The target is a recombinase from Bacillota.

Target sequence: MEETYEEYEEKCREIRRQNEELLKLFESDMASLSPKTIQKHLDNVDFYINNYLLREDALTMENGVAYLDSFLGYFFIRKCMWSTLATIKGTAASIKKFYKCMLDHGKLKKEQYEYLCSEIKDSLQQWMDDCAQYNDPDAESPFMFF

Starting binder sequence: MKKLTKKEANEILKSLFKKLKEMEDLILEYAEKYGKKSEEVKELVKKYEEFFKFTKRFMLKYEKKGLVNSEKWGKSRFLRLLGDIFLFL

This is the structural model for those sequences.
């Protein structure tokens, strides 16, 4: 049965509320890190679980273990002006750290965390290579007068 | 055209980001008028995506030459990705 837009929005509001609590937990789990480093991890994860996962469907944090390839391998590269080799690495690290926190606090099964880690290990280089190709400043463009 | 000053590169980049915002606003207007899945919206989104890629490559090209600071421009673009249109991009 197809979900109405109102049903989707209500699910997203509840998921955002849940994600806010999860981000508070993640923040407290990083208390030994500098404030700047903590905020960087929070920003990266907030973007993933809220902006990305809720963009078309009402996907929970737990659903998010399966979407890294579509996120880092496609959306981040093509839709995020700040995507670079460094930010792909940093964002992957933040997401891995967040899901470890979720595992440690009983919010995720070990098999789900292992799946996520395997995805990063197997795909990180491909994501970086694809980003470098997309970002290549020497490529020709239909807007050649610049 | 390949030997831009720092001032020229940043002025062009400012114009590119202004145009991107104008295209975003137009896409939202078309989505309301013709529907988010209409051919009119799809065609405009395709053109926007090519212009987005050009803008990013321009920014990175002149950052490599030391004329542009990508952190200044990239963060502002992040905020624009939070609009309704990017729920479907």
């Amino acid at each position: 049965m197809e979900e109405t837009y109102e049903e989707y929005e209500e699910k997203c509001r509840e998921i955002r509320r849940q994600n806010e609590e999860l981000l508070k937990l993640f923040e407290s789990d990083m208390a030994s890190l500098s404030p700047k480093t903590i905020q960087k991890h929070l920003d990266n994860v907030d973007f993933y679980i809220n902006n990305y996962l809720l963009r078309e469907d009402a996907l929970t944090m737990e659903n998010g273990v399966a979407y890294l390839d579509s996120f880092l391998g496609y959306f981040f590269i093509r839709k995020c002006m700040w995507s670079t080799l460094a930010t792909i690495k940093g964002t992957a690290a933040s997401i891995k750290k967040f899901y470890k926190c979720m595992l440690d606090h009983g919010k995720l099964k070990k098999e789900q965390y292992e799946y996520l880690c395997s995805e990063i290990k197997d795909s990180l280089q491909q994501w970086m290579d694809d980003c470098a190709q997309y970002n290549d400043p020497d490529a020709e463009s239909p807007f050649m007068f610049f | 055209m390949k030997k831009l000053t720092k001032k020229e590169a940043n002025e062009i980049l400012k114009s590119l980001f202004k145009k991107l915002k104008e295209m975003e606003d137009l896409i939202l207007e078309y989505a309301e008028k013709y529907g988010k899945k209409s051919e009119e919206v799809k065609e405009l989104v395709k053109k926007y995506e090519e212009f987005f890629k050009f803008t990013k490559r321009f920014m990175l090209k002149y950052e490599k030459k030391g004329l542009v600071n990508s952190e200044k421009w990239g963060k502002s673009r992040f905020l624009r990705l939070l609009g309704d249109i990017f729920l479907f991009l």

Every structure and outcome described here is a computational prediction about the interface, and none has been measured in the laboratory.

## Mutant 1: Glu49Asp + Lys64Arg

With Glu49Asp + Lys64Arg, the binder is predicted to grip the target better than the starting design does. Both edits lie in helix 2. Asp49, though shorter than glutamate, keeps the salt bridge to target Lys79. Lys64 has no steady partner, whereas Arg64 pairs with target Asp138. This new salt bridge is the likelier source of the gain, although neither edit is tested alone. The mutant becomes the working design.

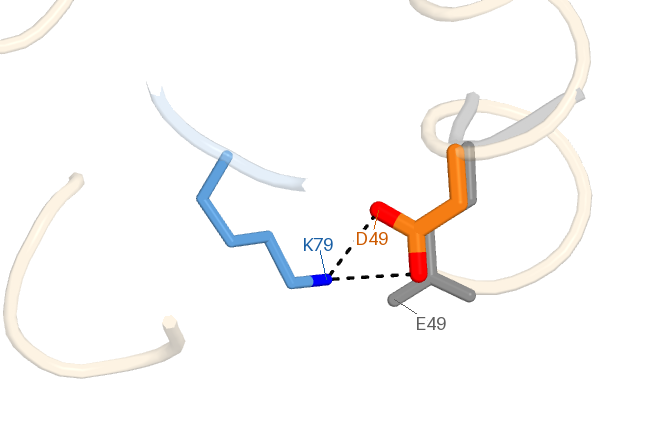
Glu49Asp beside target Lys79, with the old side chain in gray, the new one in orange and target residues in blue, as in all close-ups. Only one of the repeated predictions is pictured each time, with dashes for its possible hydrogen bonds; the text goes by what most predictions agree on, which may be fewer bonds.

## Mutant 2: Lys56Phe + Arg57His

The Lys56Phe + Arg57His mutant is predicted to bind far worse than the working design and is discarded. In helix 2, Lys56 lies against target Met81, Tyr134 and Asn135, and hydrogen-bonds to Ser83, Asn135 and the backbone of Ile77 and Ser83. Its neighbor Arg57 bonds to the target backbone at Gln133, Tyr134 and Asp136. The mutant cannot be placed reliably on the target, plausibly because phenylalanine has no side-chain hydrogen-bond donor and histidine lacks arginine's reach.

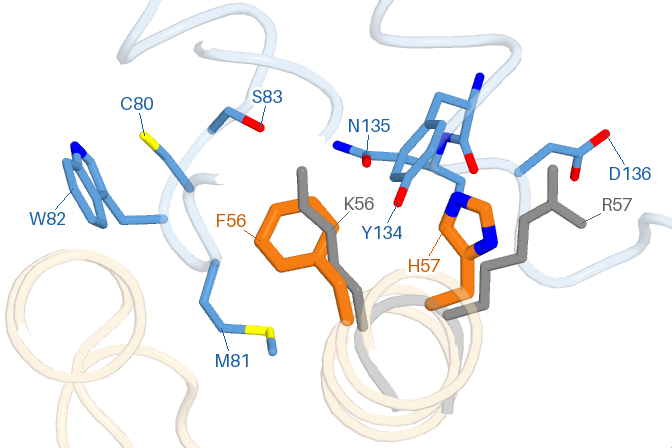
Lys56Phe + Arg57His laid onto the earlier design's pose, near target Met81, Ser83, Tyr134, Asn135 and Asp136.

## Mutant 3: Lys56Arg

In the Lys56Arg mutant, the modelled bond with the target is far weaker than in the working design. The positive charge survives, yet the lysine's network around target Ser83 and Asn135 gives way to an uncertain binding mode. Charge alone is evidently insufficient: the site seems to suit a compact amino group better than a broad, flat guanidinium. Lys56 stays.

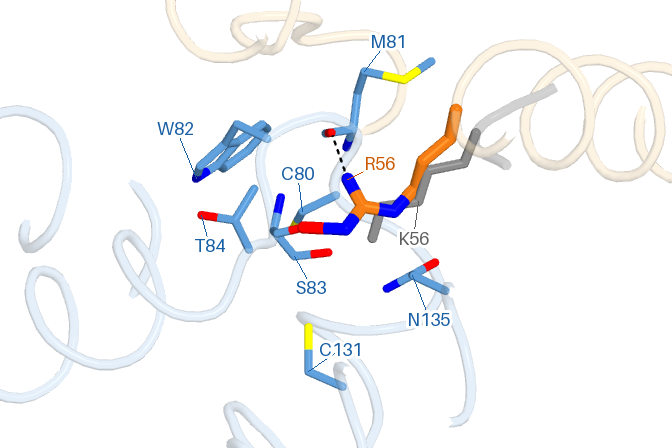
Lys56Arg among target Met81, Trp82, Ser83 and Asn135.

## Mutant 4: Lys53Arg + Phe86Leu

With Lys53Arg + Phe86Leu in place, the binder is expected to underperform the working design. In helix 2, Arg53 keeps the lysine's contact with target Tyr134 and adds a hydrogen bond to its backbone. In helix 4, Phe86 rests on target Arg55, while Leu86 meets Asn51 and Phe75 instead. Meanwhile, binder Phe52 loses target Arg78, and binder Lys56 loses its packing against Tyr134 and its bond to Asn135. These losses may outweigh the gains, and neither edit is kept.

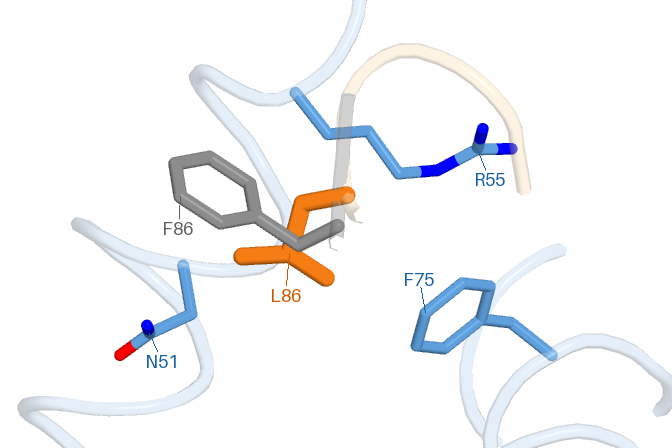
Phe86Leu with target Asn51, Arg55 and Phe75.

## Mutant 5: Lys61Leu + Arg64Glu

With Lys61Leu + Arg64Glu, the predicted grip is probably worse. Late in helix 2, Lys61 lies against target Pro137, which Leu61 only grazes. Glu64 forfeits the arginine's salt bridge to target Asp138 and finds no other partner. An acid would be a poor match for that aspartate, which could account for a decline. The working design is unchanged.

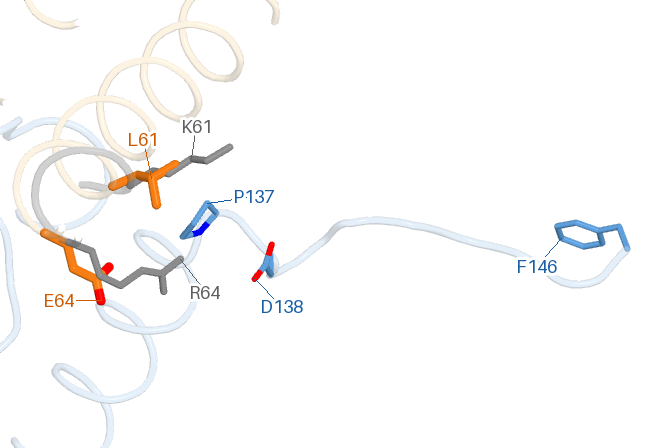
Lys61Leu + Arg64Glu near target Pro137, Asp138 and Phe146.

## Mutant 6: Leu16Met

The Leu16Met mutant is computed to bind about as well as the working design. Neither side chain at this helix 1 position makes lasting contact with the target, so exchanging similar hydrophobic residues presumably leaves the interface undisturbed. The edit is not carried forward.

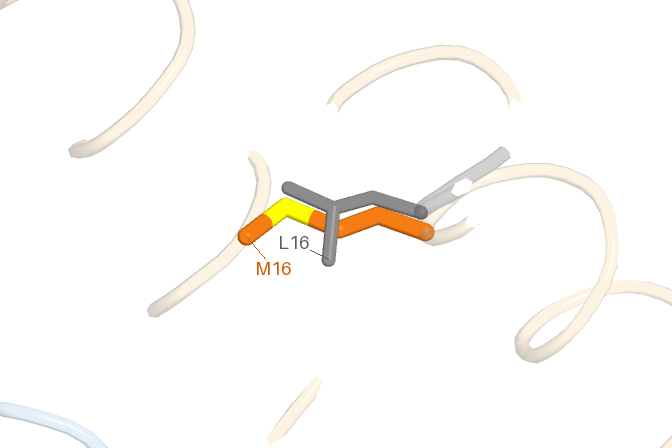
Leu16Met, with no target residue near enough to draw.

## Mutant 7: Phe52Pro + Lys53Leu

In the Phe52Pro + Lys53Leu mutant, predicted binding is far weaker than in the working design. Binder Phe52 ordinarily covers the target stretch from Arg78 to Met81, and Lys53 leans on target Tyr134; after the edits, no dependable arrangement emerges. Proline removes the aromatic ring and interrupts backbone hydrogen bonding within helix 2, making it the stronger suspect, though Leu53 may contribute. Both edits are dropped.

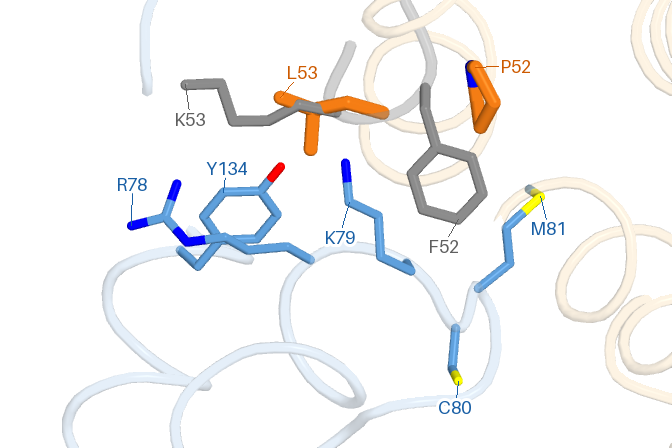
Phe52Pro + Lys53Leu with target Arg78, Lys79, Cys80, Met81 and Tyr134.

## Mutant 8: Arg80Gly + Leu87Phe

With Arg80Gly + Leu87Phe in place, the binder is predicted to roughly match the working design. Position 80, in helix 3, has no steady target contact as either residue. In helix 4, Leu87 only brushes target Arg55, whereas Phe87 settles against it. Aromatic rings often pair well with arginine, but any benefit here is either small or offset by glycine's tendency to loosen a helix. Neither edit is adopted.

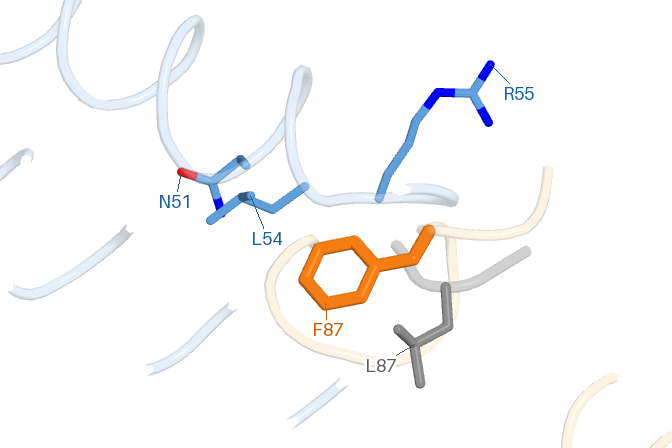
Leu87Phe beside target Asn51, Leu54 and Arg55.

## Mutant 9: Lys56Asn + Gly74Val

With Lys56Asn + Gly74Val, the modelled grip is far worse, and the mutant is set aside. Asparagine can form hydrogen bonds but is probably too short to reproduce the lysine's links to target Ser83 and Asn135. Valine adds a branched side chain in helix 3, where Gly74 skims target Met81 and Trp82. With no reliable complex to inspect, the effects cannot be separated, although Lys56Arg already shows how sensitive position 56 is.

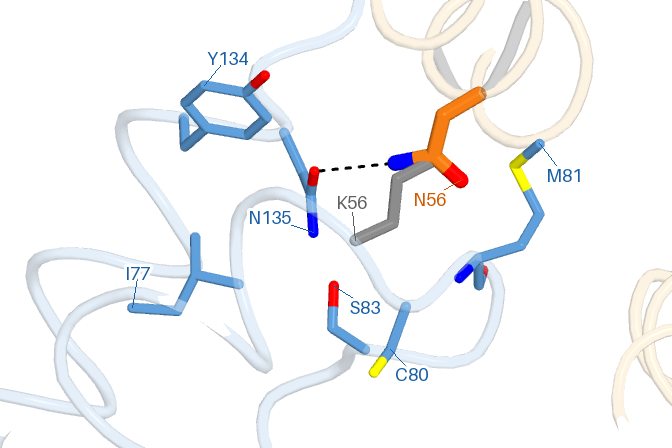
Lys56Asn among target Ile77, Met81, Ser83, Tyr134 and Asn135.

## Mutant 10: Phe52Tyr + Lys61His

The Phe52Tyr + Lys61His mutant is expected to bind far worse, and its position on the target is uncertain. Tyrosine adds only a hydroxyl to the ring that lies against target Arg78 to Met81, but that group may lack room or a polar partner. Histidine may also disturb the contact that Lys61 makes with target Pro137. Either edit could be responsible, and neither is retained.

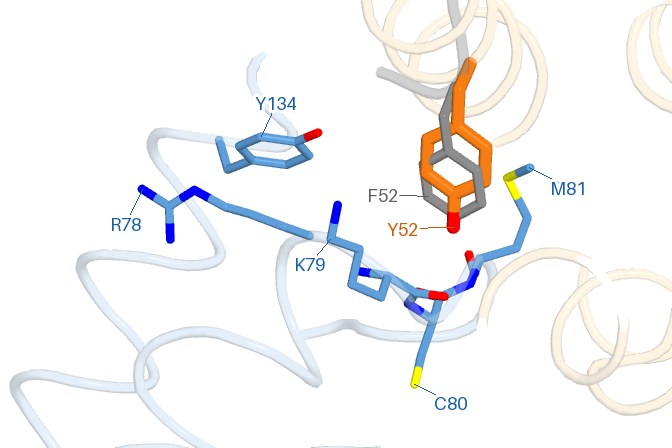
Phe52Tyr with target Arg78, Lys79, Cys80, Met81 and Tyr134.

## Mutant 11: Gly74Leu + Arg77Tyr

In the Gly74Leu + Arg77Tyr mutant, the computed bond with the target is stronger than in the working design. In helix 3, Gly74 scarcely reaches target Met81 and Trp82, and Arg77 has no steady partner. Leu74 and Tyr77 both pack against these residues, and Tyr77 also hydrogen-bonds to the backbone of target Lys79.

Elsewhere, binder Leu81 gains target Trp82, binder Phe52 trades Cys80 for Tyr134, and binder Lys56 loses its backbone bond to Ile77. Fuller burial of the hydrophobic methionine and tryptophan plausibly explains the gain, which belongs to the edits as a pair. Both enter the working design.

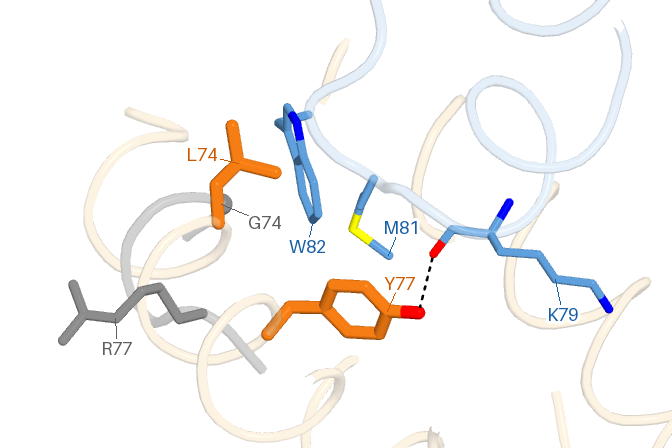
Gly74Leu + Arg77Tyr near target Lys79, Met81 and Trp82, with the old binder laid onto the new pose.

## Mutant 12: Phe54Tyr + Leu60Ala

With Phe54Tyr + Leu60Ala in place, the binder is predicted to fall far short of the working design. In helix 2, Tyr54 loses the phenylalanine's contact with target Phe143, and Ala60 hardly reaches target Asn135, on which the leucine rests. Binder Arg57 also slips off target Pro137. New contacts with target Ile77, Cys80 and Met81 apparently cannot compensate for a looser hold on the target's C-terminal region. The edits are rejected.

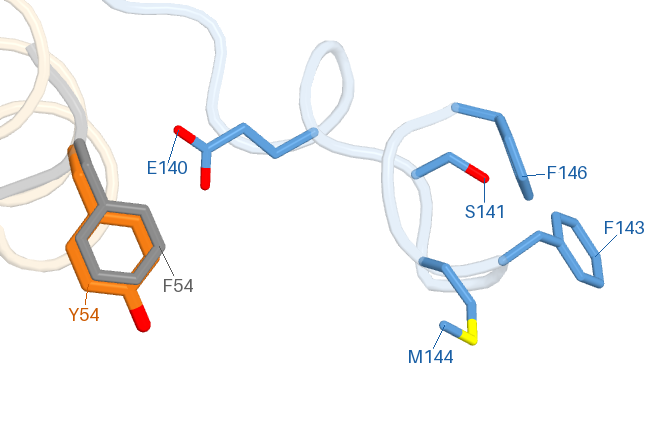
Phe54Tyr near target Phe143, Met144 and Phe146.

## Mutant 13: Lys53Val + Phe54Leu

With Lys53Val + Phe54Leu, the binder is expected to grip the target worse. In helix 2, Val53 keeps target Tyr134 and adds Pro142 and Phe143. Leu54 still touches Phe143, now joined by binder Glu50. The loss of aromatic pairing at position 54 may matter, as may the separation of binder Lys56 from target Tyr134, but the contacts offer no clear explanation. Lys53 and Phe54 remain.

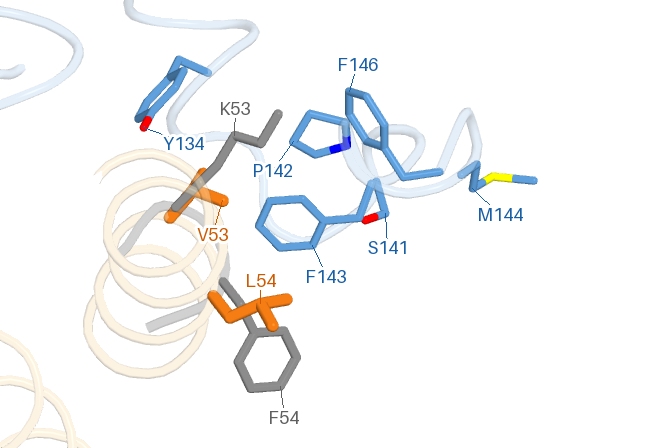
Lys53Val + Phe54Leu with target Tyr134, Pro142 and Phe143.

## Mutant 14: Arg64Phe

The Arg64Phe mutant is predicted to bind worse than the working design, in whose current model Arg64 lies against target Pro137. Phe64 makes no lasting contact, although other helix 2 residues gain contacts with target Ile77, Cys80 and Met81. A flexible, positive side chain seems better suited than a rigid ring to the acidic loop around Pro137. Arg64 is kept.

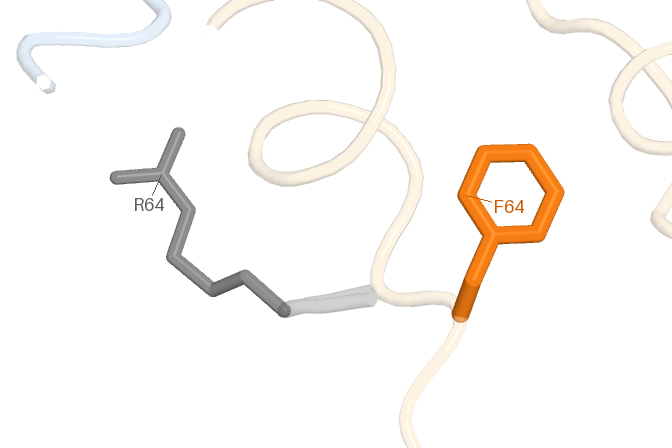
Arg64Phe, with the old binder laid onto the new pose and no target residue close enough to draw.

## Mutant 15: Leu87Lys

In the Leu87Lys mutant, modelled binding is stronger than in the working design. Where Leu87 only grazes target Arg55 from helix 4, Lys87 packs against it and forms a salt bridge with target Glu9. Binder Phe52 also exchanges target Tyr134 for Cys80.

The new charge pair seems to outweigh possible costs: the lysine sits near the like charge of target Arg16, binder Arg57 loses its packing on Asn135, and binder Tyr77 loses its bond to the Lys79 backbone. Phenylalanine also reaches Arg55 in mutant 8 without a net gain, which is consistent with charge being the useful addition. Lys87 joins the working design.

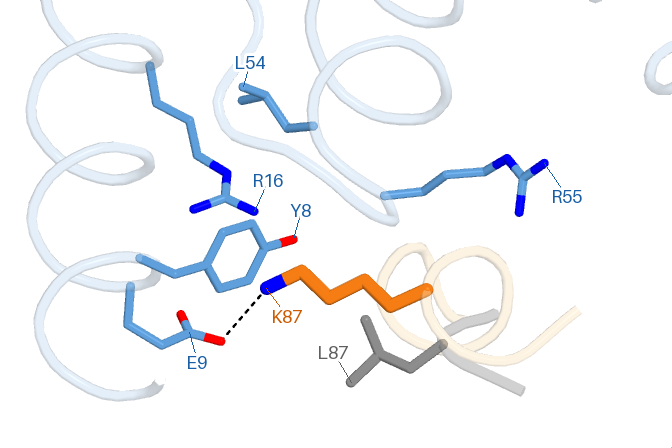
Leu87Lys among target Glu9, Arg16 and Arg55.

## Mutant 16: Glu32Lys + Glu50Ala

With Glu32Lys + Glu50Ala in place, the binder is computed to underperform the working design. Neither position 32 in helix 1 nor position 50 in helix 2 steadily touches the target before or after, so contacts do not explain the result. The shift toward positive overall charge is one possible cause. Both glutamates stay.

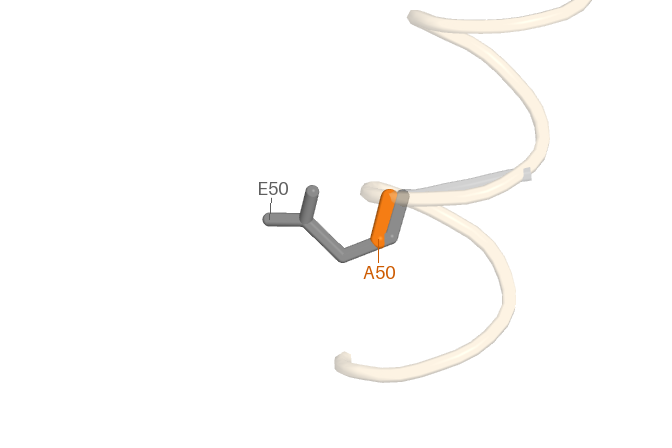
Glu50Ala, with no target residue within drawing distance.

## Mutant 17: Glu63Asn

With Glu63Asn, the predicted grip is worse. This helix 2 position has no steady target contact as either residue, so the effect is probably indirect. Binder Arg64 loses target Pro137 and the salt bridge to Asp138, and binder Tyr77 leaves target Met81. Binder Glu71 gains target Lys40 and Trp82, and binder Lys56 bonds to the Ile77 backbone again, apparently without making up the difference. The edit is discarded.

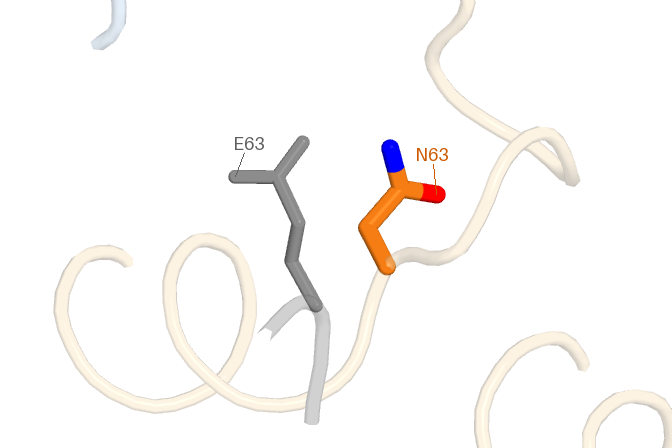
Glu63Asn, with no target residue near enough to show.

## The final design

The best design is mutant 15, which carries Glu49Asp + Lys64Arg + Gly74Leu + Arg77Tyr + Leu87Lys. It is predicted to bind far better than the starting design, and its interface is modelled with confidence.

Final binder sequence: MKKLTKKEANEILKSLFKKLKEMEDLILEYAEKYGKKSEEVKELVKKYDEFFKFTKRFMLKYERKGLVNSEKWLKSYFLRLLGDIFKFL

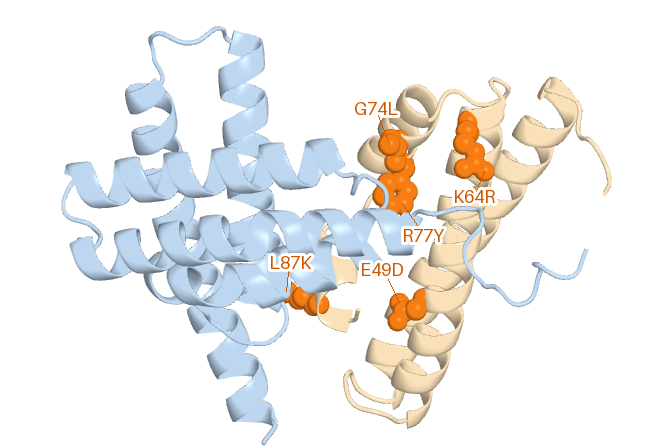
The whole final complex, with the target in pale blue, the binder in pale orange and side chains that differ from the start as orange spheres.

## What the target wants from a binder

The predictions favor an interface built on binder helix 2. Position 56 calls for lysine, bonded to target Ser83 and Asn135, and even arginine is a poor substitute. Around it, the models favor Phe52 against target Arg78 to Met81, Phe54 against Phe143, Arg57 along the backbone near Tyr134, Leu60 against Asn135, and lysines at 53 and 61 against Tyr134 and Pro137, though these preferences rest on paired edits.

Beyond this core, the predictions favor large hydrophobic or aromatic side chains at binder positions 74 and 77 to cover target Met81 and Trp82. They also favor complementary charges at the edges: an acid at 49 for target Lys79, arginine at 64 for Asp138 and lysine at 87 for Glu9. They argue against replacing Lys56, and against mutants that put proline in helix 2, add hydroxyls to its contacting phenylalanines, or remove binder glutamates such as Glu63, which can matter without steadily touching the target.